# Shaping a nanobody against a metallopeptidase domain

An arginine on a strand of the target, flanked by a tryptophan and an aspartate, lies at the heart of this binding site. The target is an M10 family metallopeptidase C-terminal domain-containing protein from unclassified Arsenophonus, and the binder is a 112-residue nanobody. Every structure and every effect on binding described here comes from computation rather than experiment.

Target sequence: MRTGPVERNIFVYLSFEDSKSSAPDRIMDFQTGEDKIDLSCLNKILYDNYSGQHILNFVNDFDRKPGEMKIIYDPVSHWSRLLINTNNDDISDFAIDIYGYVNKFTDFILNQ

Starting nanobody: EVQLVESGGGLVQAGGSLRLSCVASGISISYGFMAWYRQPPGNERDWVATIISDGTRYADSVKGRFTVSRDNAKNTLYLQMNSLEPEDTATYYCWDYDRKIWGQGTLVTVSS

This is the structural model for those sequences.
């Protein structure tokens, strides 16, 4: 379905409660390189909660550190999943389901 | 220990139905990012269906005939296969994208 004006969308997350892994938010029609996922408020919350000891960062595997993020992309189904570990265990408690490819180097806003 | 165990395979006549199960242990698959794949004799594994939270995607060859679902209380992923054809003969595997684990497979043979 072709809809709307040609513009970039910024998907803003203000609280870790906005997209719990028990009921993840779903982004349809993500436009790689144009749309952004803004996690800067979450990064600030994490920084403040851990007295500046932890910030959001991408990892290959969780290692029980708050702020660890993974992005999973399956090219056959075209789904991505962002996972964030917000505490000292290996269990992600924040997740976003995204229809489309998300480039971890260009499509996130971590600081503003 | 984290395991996925498939079951429900067997011999069925063309036009028949089967329901496969994938029981997870050591992890919760609630709202998981998971898929069914199949490997026909002498061939590569082919994607069949993906489930991510409540969203589903299907390979064109199985659309309208196969349905992926999950029962959170039983920690079990299902594949309902209807209107089976001889070309559906394969070993069926479940896959967990979040943890990158395969099940051991269950054989489905569809006779003409």
């Amino acid at each position: 379905m072709r809809t709307g004006p040609v513009e970039r969308n910024i998907f803003v997350y203000l609280s870790f409660e906005d997209s719990k892994s028990s009921a993840p938010d779903r982004i349809m029609d993500f436009q790689t390189g144009e749309d952004k996922i803004d996690l800067s408020c979450l990064n600030k919350i994490l920084y403040d909660n851990y007295s500046g000891q932890h910030i959001l960062n991408f990892v290959n595997d969780f290692d029980r550190k708050p702020g660890e993020m993974k992005i999973i992309y399956d090219p056959v189904s075209h789904w991505s999943r962002l996972l964030i570990n917000t505490n000292n265990d290996d269990i992600s408690d924040f997740a976003i389901d995204i229809y489309g490819y998300v480039n971890k180097f260009t499509d996130f806003i971590l600081n503003q | 220990e984290v395991q996925l165990v498939e079951s429900g395979g067997g011999l069925v006549q063309a036009g028949g139905s089967l329901r496969l199960s994938c029981v997870a242990s050591g992890i919760s698959i609630s709202y998981g990012f998971m898929a069914w794949y199949r490997q026909p004799p002498g061939n590569e594994r082919d994607w069949v269906a993906t489930i991510i939270s409540d969203g589903t995607r299907y390979a064109d060859s199985v659309k309208g005939r196969f349905t992926v679902s999950r029962d959170n209380a039983k920690n079990t992923l299902y594949l309902q296969m209807n209107s089976l054809e001889p070309e559906d003969t394969a070993t069926y595997y479940c896959w967990d994208y979040d943890r990158k684990i395969w099940g051991q497979g269950t054989l489905v043979t569809v006779s003409s």

Numbering runs sequentially along each chain, not by an antibody scheme. The central arginine is the target's R81. All edits are to the nanobody, and each round starts from, and is compared with, the best design so far.

## Round 1: Y to L at position 31

In CDR1, Y31 rests against the target's S22, A23 and P24, and makes a backbone hydrogen bond to R81. Leucine is predicted to leave binding about the same, so tyrosine stays. L31 retains the backbone bond and touches S22, suggesting that the ring's other contacts add little.

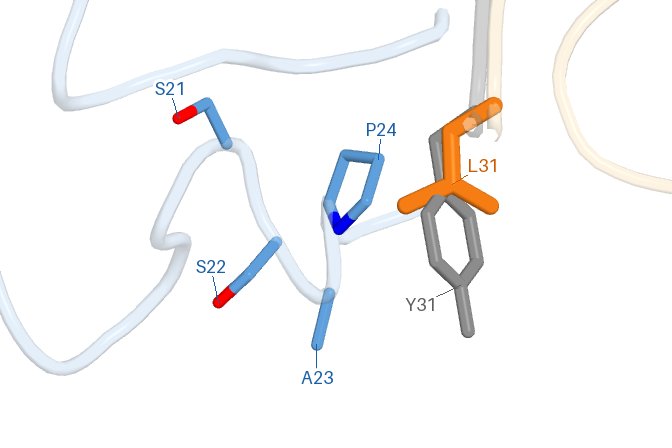
Y to L at position 31 beside S22, A23 and P24, with the old side chain gray, the new one orange and target residues blue. Here and below, any dashes link polar atoms that lie close in one sampled model; only those that persist from model to model count as bonds in the text.

## Round 2: G to R at position 55

G55 in CDR2 only grazes the target's R26. Arginine is predicted to boost binding and is carried forward. R55 lies against the target's R26 and W79, where its long side chain plausibly buries enough surface to offset the neighboring positive charge. The nanobody's D98 also gains contacts with the target's K70 and L83.

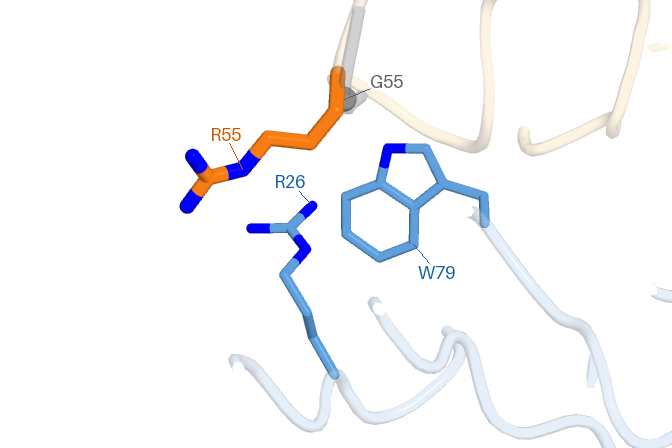
G to R at position 55, with target R26 and W79.

## Round 3: D to Y at position 98

D98 in CDR3 forms a salt bridge with the target's R81, touches L83 and makes a backbone hydrogen bond to K70. Tyrosine is predicted to diminish binding sharply and is discarded. The variant cannot be placed reliably on the target, perhaps because the ring both removes a partner for R81 and crowds the space.

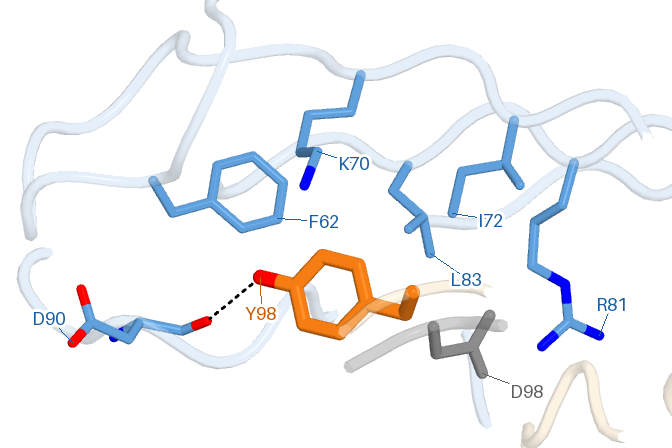
D to Y at position 98, near target K70, I72, R81 and L83.

## Round 4: D to Y at position 54, R to Q at position 57

In CDR2, D54 forms a salt bridge with the target's R26, while R57 hydrogen-bonds to Y99 and the backbone of S77. Together the edits are predicted to diminish binding, and both are dropped. Y54 finds no lasting contact, and Q57 merely touches S77. The lost polar bonds probably outweigh a new salt bridge from R55 to the target's D97, though neither edit can be blamed alone.

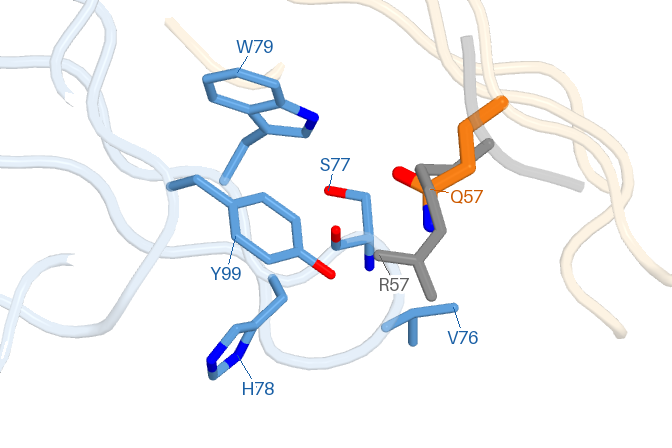
R to Q at position 57, near target S77, W79 and Y99.

## Round 5: S to D at position 53

S53 in CDR2 hydrogen-bonds to the target's R81 and D97. Aspartate is predicted to diminish binding greatly, so serine remains. No dependable pose emerges. A hydroxyl can both donate and accept hydrogen bonds, whereas a carboxylate only accepts them and would likely repel the target's D97.

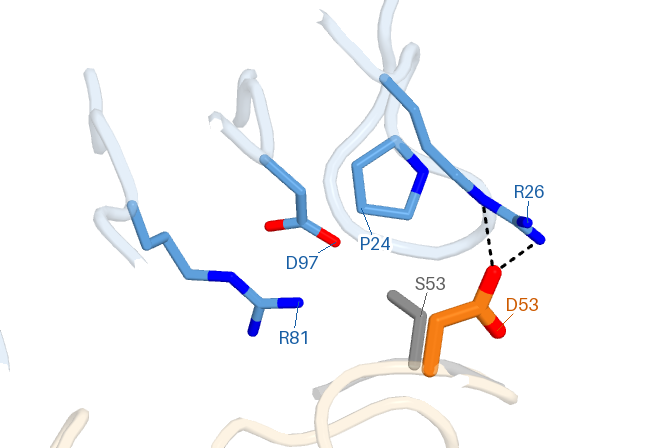
S to D at position 53, near target R26, R81 and D97.

## Round 6: Y to N at position 31, D to Q at position 98

Y31 covers the target's S22 to P24 loop, and D98 pairs with R81. The combination is predicted to boost binding and becomes the best design so far. N31 hydrogen-bonds to the backbone of the target's S22 while still touching P24. Q98 trades the salt bridge for a hydrogen bond to R81 and nestles against I72 and L83. Both amides seem suited to these partly polar surroundings, but the credit cannot be divided.

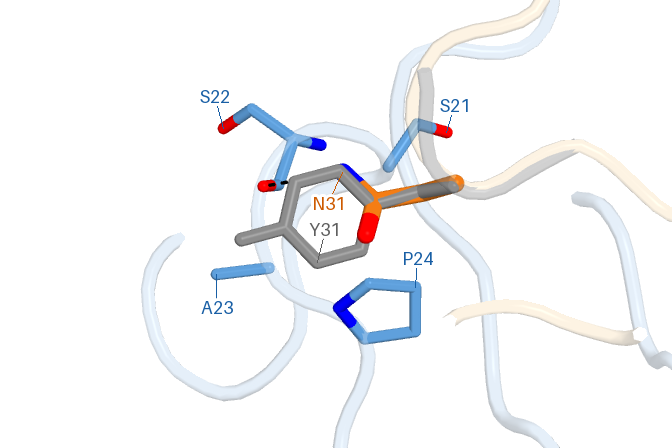
Y to N at position 31, beside target S22, A23 and P24.

## Round 7: G to R at position 32

G32 in CDR1 makes only glancing contact with the target's R81. With arginine, predicted binding is essentially unchanged, and glycine is kept. R32 engages the target no further, suggesting that it points away from the interface, although the nanobody's Q98 loses its hydrogen bond to R81.

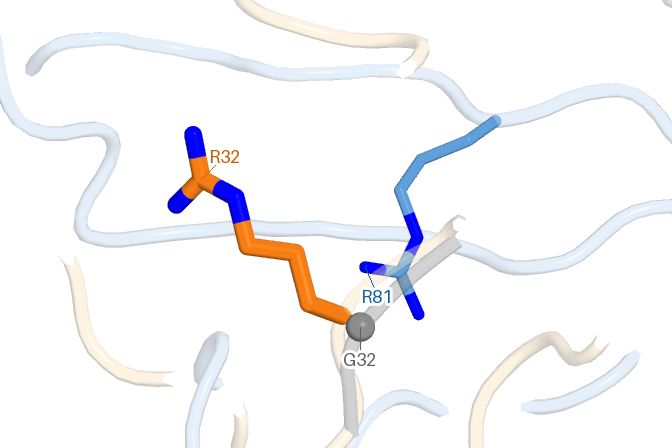
G to R at position 32, with target R81.

## Round 8: N to D at position 31

N31 touches the target's P24 and hydrogen-bonds to the backbone of S22. Aspartate is predicted to diminish binding and is set aside. D31 retains only the backbone bond to R81. It is about the size of asparagine, so the likely causes are its charge and its lack of a side-chain hydrogen bond donor.

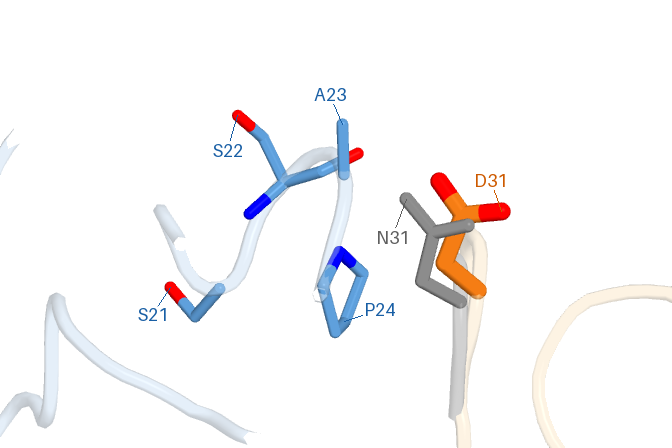
N to D at position 31, beside target S22, A23 and P24.

## Round 9: T to Y at position 50

T50 in CDR2 sits against the target's S77. Tyrosine is predicted to diminish binding severely, and threonine stays. The model finds no convincing arrangement for the complex, probably because a large ring cannot fit where the two proteins approach so closely.

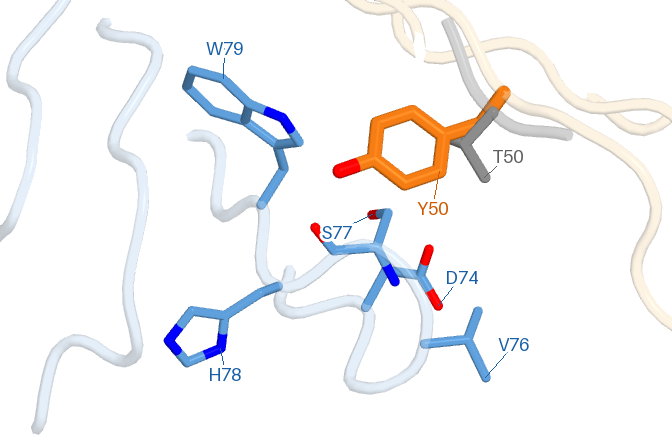
T to Y at position 50, laid onto the earlier design's pose near target D74, S77 and W79.

## Round 10: I to D at position 52

I52 in CDR2 packs against the target's W79, R81 and D97. Aspartate is predicted to diminish binding steeply and is rejected. The binding pose becomes uncertain. The edit presumably strips nonpolar cover from W79 and buries a negative charge beside the target's D97.

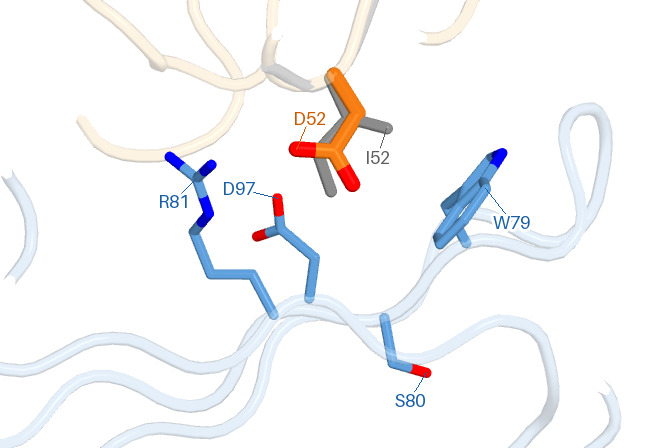
I to D at position 52, laid onto the earlier design's pose near target W79, R81 and D97.

## Round 11: Y to L at position 97

The nanobody's Y97, in CDR3, touches and hydrogen-bonds to the target's D74. Leucine is predicted to boost binding and is adopted. L97 keeps the contact without the hydrogen bond, and the nanobody's F33 now also reaches the target's S80. A smaller nonpolar side chain may let the neighboring surfaces settle closer.

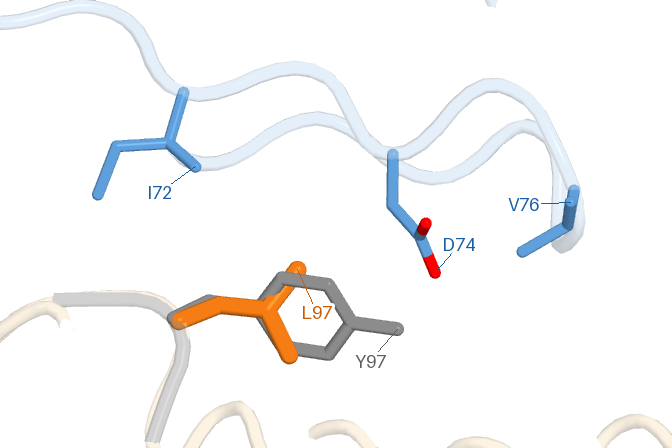
Y to L at position 97, near target I72, D74 and V76.

## Round 12: N to S at position 31

N31 still bonds to the target's S22 backbone and touches P24. Serine is predicted to leave binding much as it is, so asparagine remains. S31 gives up P24 but preserves the hydrogen bonds to S22 and R81, suggesting that either small, neutral polar residue can serve.

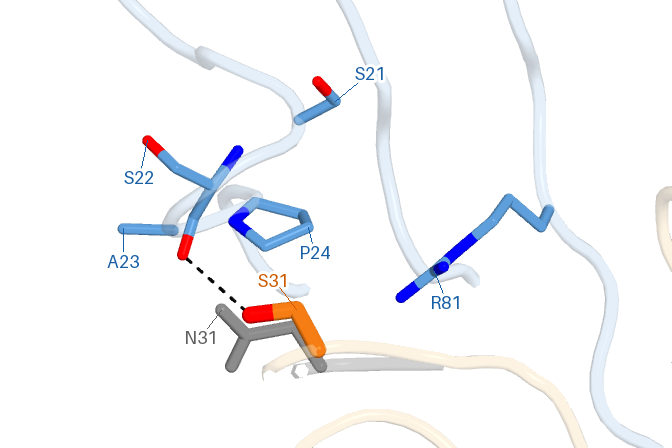
N to S at position 31, near target S22, P24 and R81.

## Round 13: F to W at position 33

F33 in CDR1 is surrounded by the target's I72, D74, W79, S80 and R81. Tryptophan is predicted to diminish binding greatly and is not kept. W33 holds these contacts and adds the target's Y73, but the nanobody's W47 loses touch with S77, and its T50 loses a hydrogen bond to D74. The larger ring appears to wedge the neighboring surfaces apart.

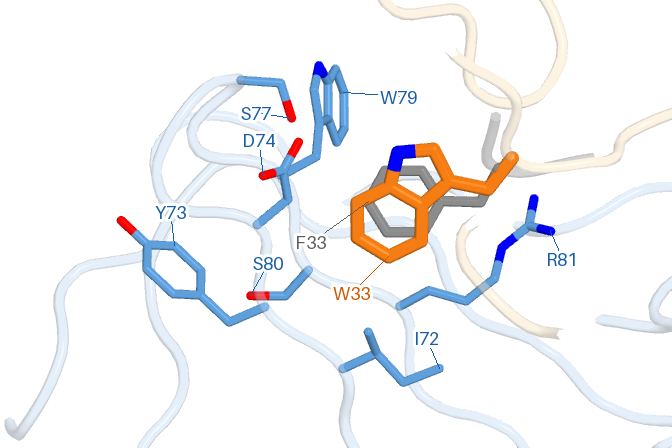
F to W at position 33, among target I72, Y73, D74, W79, S80 and R81.

## Round 14: F to Y at position 33, I to V at position 52

F33 and I52 both press on the target's W79 and R81. Although the edits are chemically modest, the pair is predicted to diminish binding sharply and is discarded. No reliable pose is found. The added hydroxyl may lack room, or the shorter valine may leave a gap, and this round cannot separate the two.

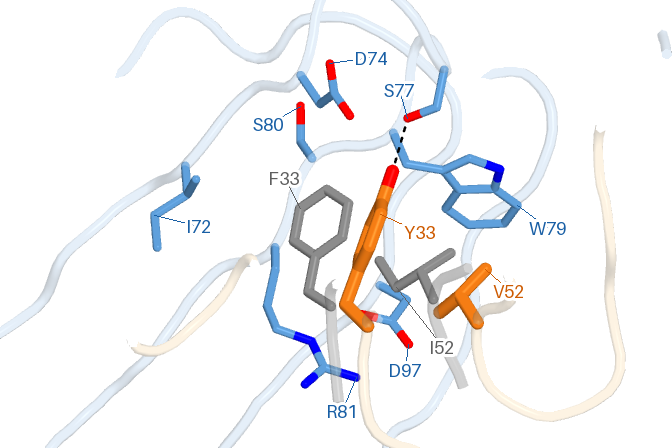
F to Y at position 33 and I to V at position 52, near target I72, D74, W79, R81 and D97.

## Round 15: G to Y at position 32

G32 just brushes the target's R81. Tyrosine is predicted to diminish binding, so glycine stays. Y32 adds no real contact, while the nanobody's N31 loses the target's P24 and its F33 loses S80. Since arginine is tolerated here, the rigid ring, more than size alone, may disturb CDR1.

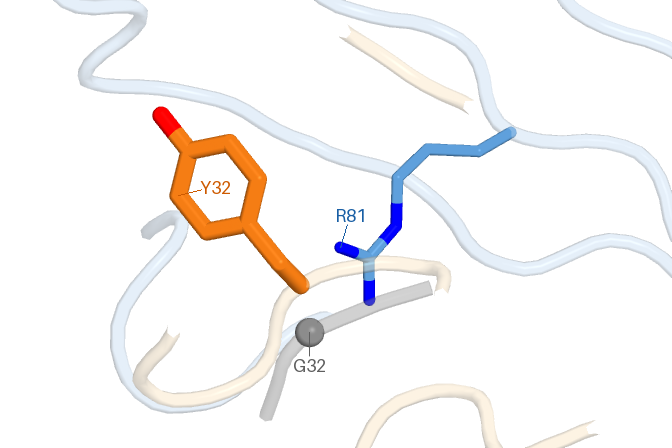
G to Y at position 32, with target R81.

## Round 16: G to S at position 32

The same glycine, at the fringe of the target's R81, now becomes serine. Predicted binding holds about level, and the edit is not taken forward. S32 also scarcely meets R81, and a contact regained between the nanobody's R57 and the target's Y99 brings no evident benefit.

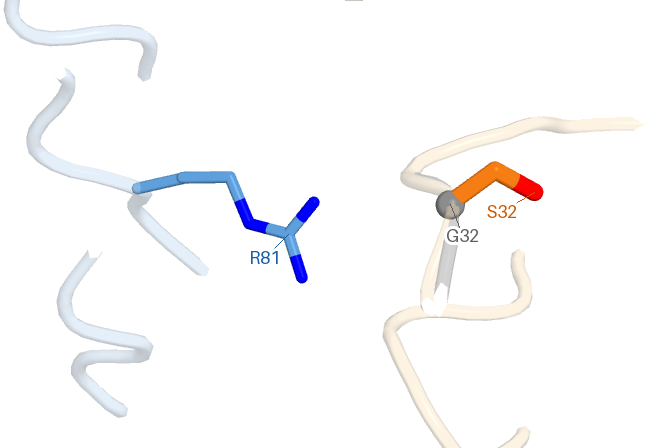
G to S at position 32, with target R81.

## Round 17: N to G at position 31, G to D at position 32

N31 engages the target's S22 and P24, while G32 lies at the edge of R81. These edits are predicted to diminish binding, and neither is retained. G31 keeps only the backbone bond to R81, and D32 forms no salt bridge with it. Losing the loop contacts may contribute, as may the new charge.

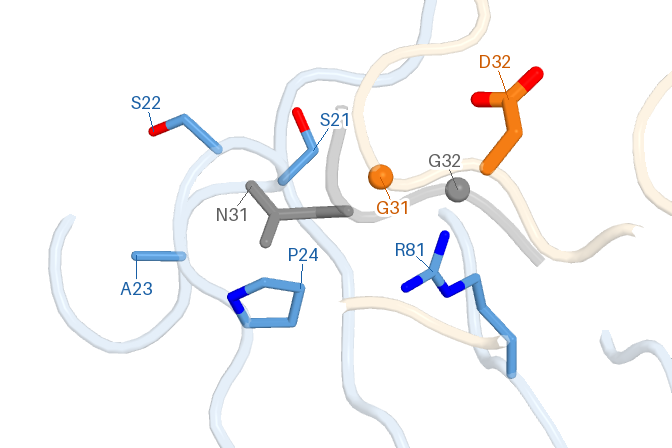
N to G at position 31 and G to D at position 32, near target S22, P24 and R81.

## Round 18: L to D at position 97

The nanobody's L97 rests on the target's D74. Aspartate is predicted to diminish binding severely, so leucine remains. The variant has no trustworthy pose, most likely because it sets one carboxylate against another, a conflict that both leucine and tyrosine avoid.

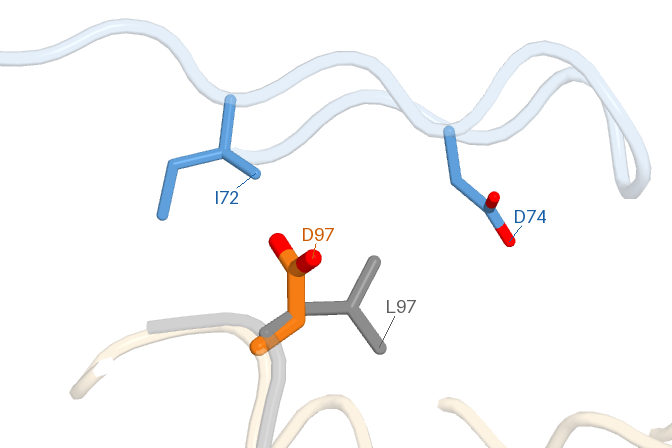
L to D at position 97, laid onto the earlier design's pose near target I72 and D74.

## Round 19: R to K at position 55, R to N at position 57

R55 lies against the target's R26 and W79, and R57 hydrogen-bonds to Y99 and the S77 backbone. The pair is predicted to leave binding roughly unchanged, and both arginines stay. K55 reproduces the packing of R55, while N57 still touches S77 and hydrogen-bonds to W79 instead, which may compensate for the lost bonds.

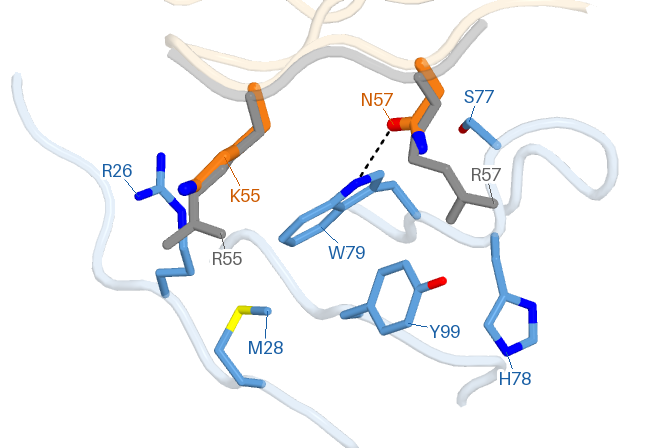
R to K at position 55 and R to N at position 57, near target R26, S77, W79 and Y99.

## What the predictions favor

The best design overall comes from round 11 and carries Y to N at position 31, G to R at position 55, Y to L at position 97 and D to Q at position 98. It has a confidently modelled interface and is predicted to bind far better than the starting nanobody.

Final nanobody: EVQLVESGGGLVQAGGSLRLSCVASGISISNGFMAWYRQPPGNERDWVATIISDRTRYADSVKGRFTVSRDNAKNTLYLQMNSLEPEDTATYYCWDLQRKIWGQGTLVTVSS

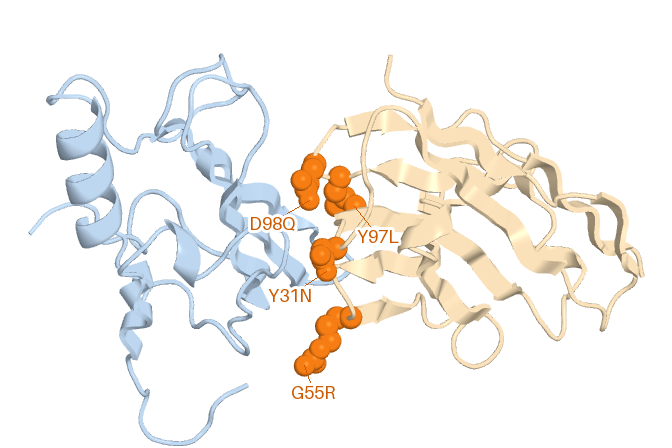
The final complex, with the target pale blue, the nanobody pale orange and side chains that differ from the start as orange spheres.

The predictions favor a closely fitted core over the target's I72, W79 and R81: phenylalanine at nanobody position 33, isoleucine at 52, a small residue such as threonine at 50, and serine at 53 to bridge the target's R81 and D97. Leucine at 97 is preferred against the target's D74. Glutamine at 98, tested only alongside another edit, offers R81 a hydrogen bond while covering I72 and L83.

The rim appears more forgiving. Position 31 suits asparagine or serine, bonded to the target's S22 backbone, and position 32 needs no side chain. Position 55 favors a long side chain lying on the target's R26 and W79, even a positive one. The better designs also keep D54 paired with the target's R26, and a hydrogen-bonding residue at 57.

The edits to avoid are larger rings at nanobody positions 33 and 50, tyrosine at 32 or 98, and aspartate at 31, 52, 53 or 97. Despite the central arginine, added negative charge is disfavored in the models, probably in part because the target's own D74 and D97 lie so close.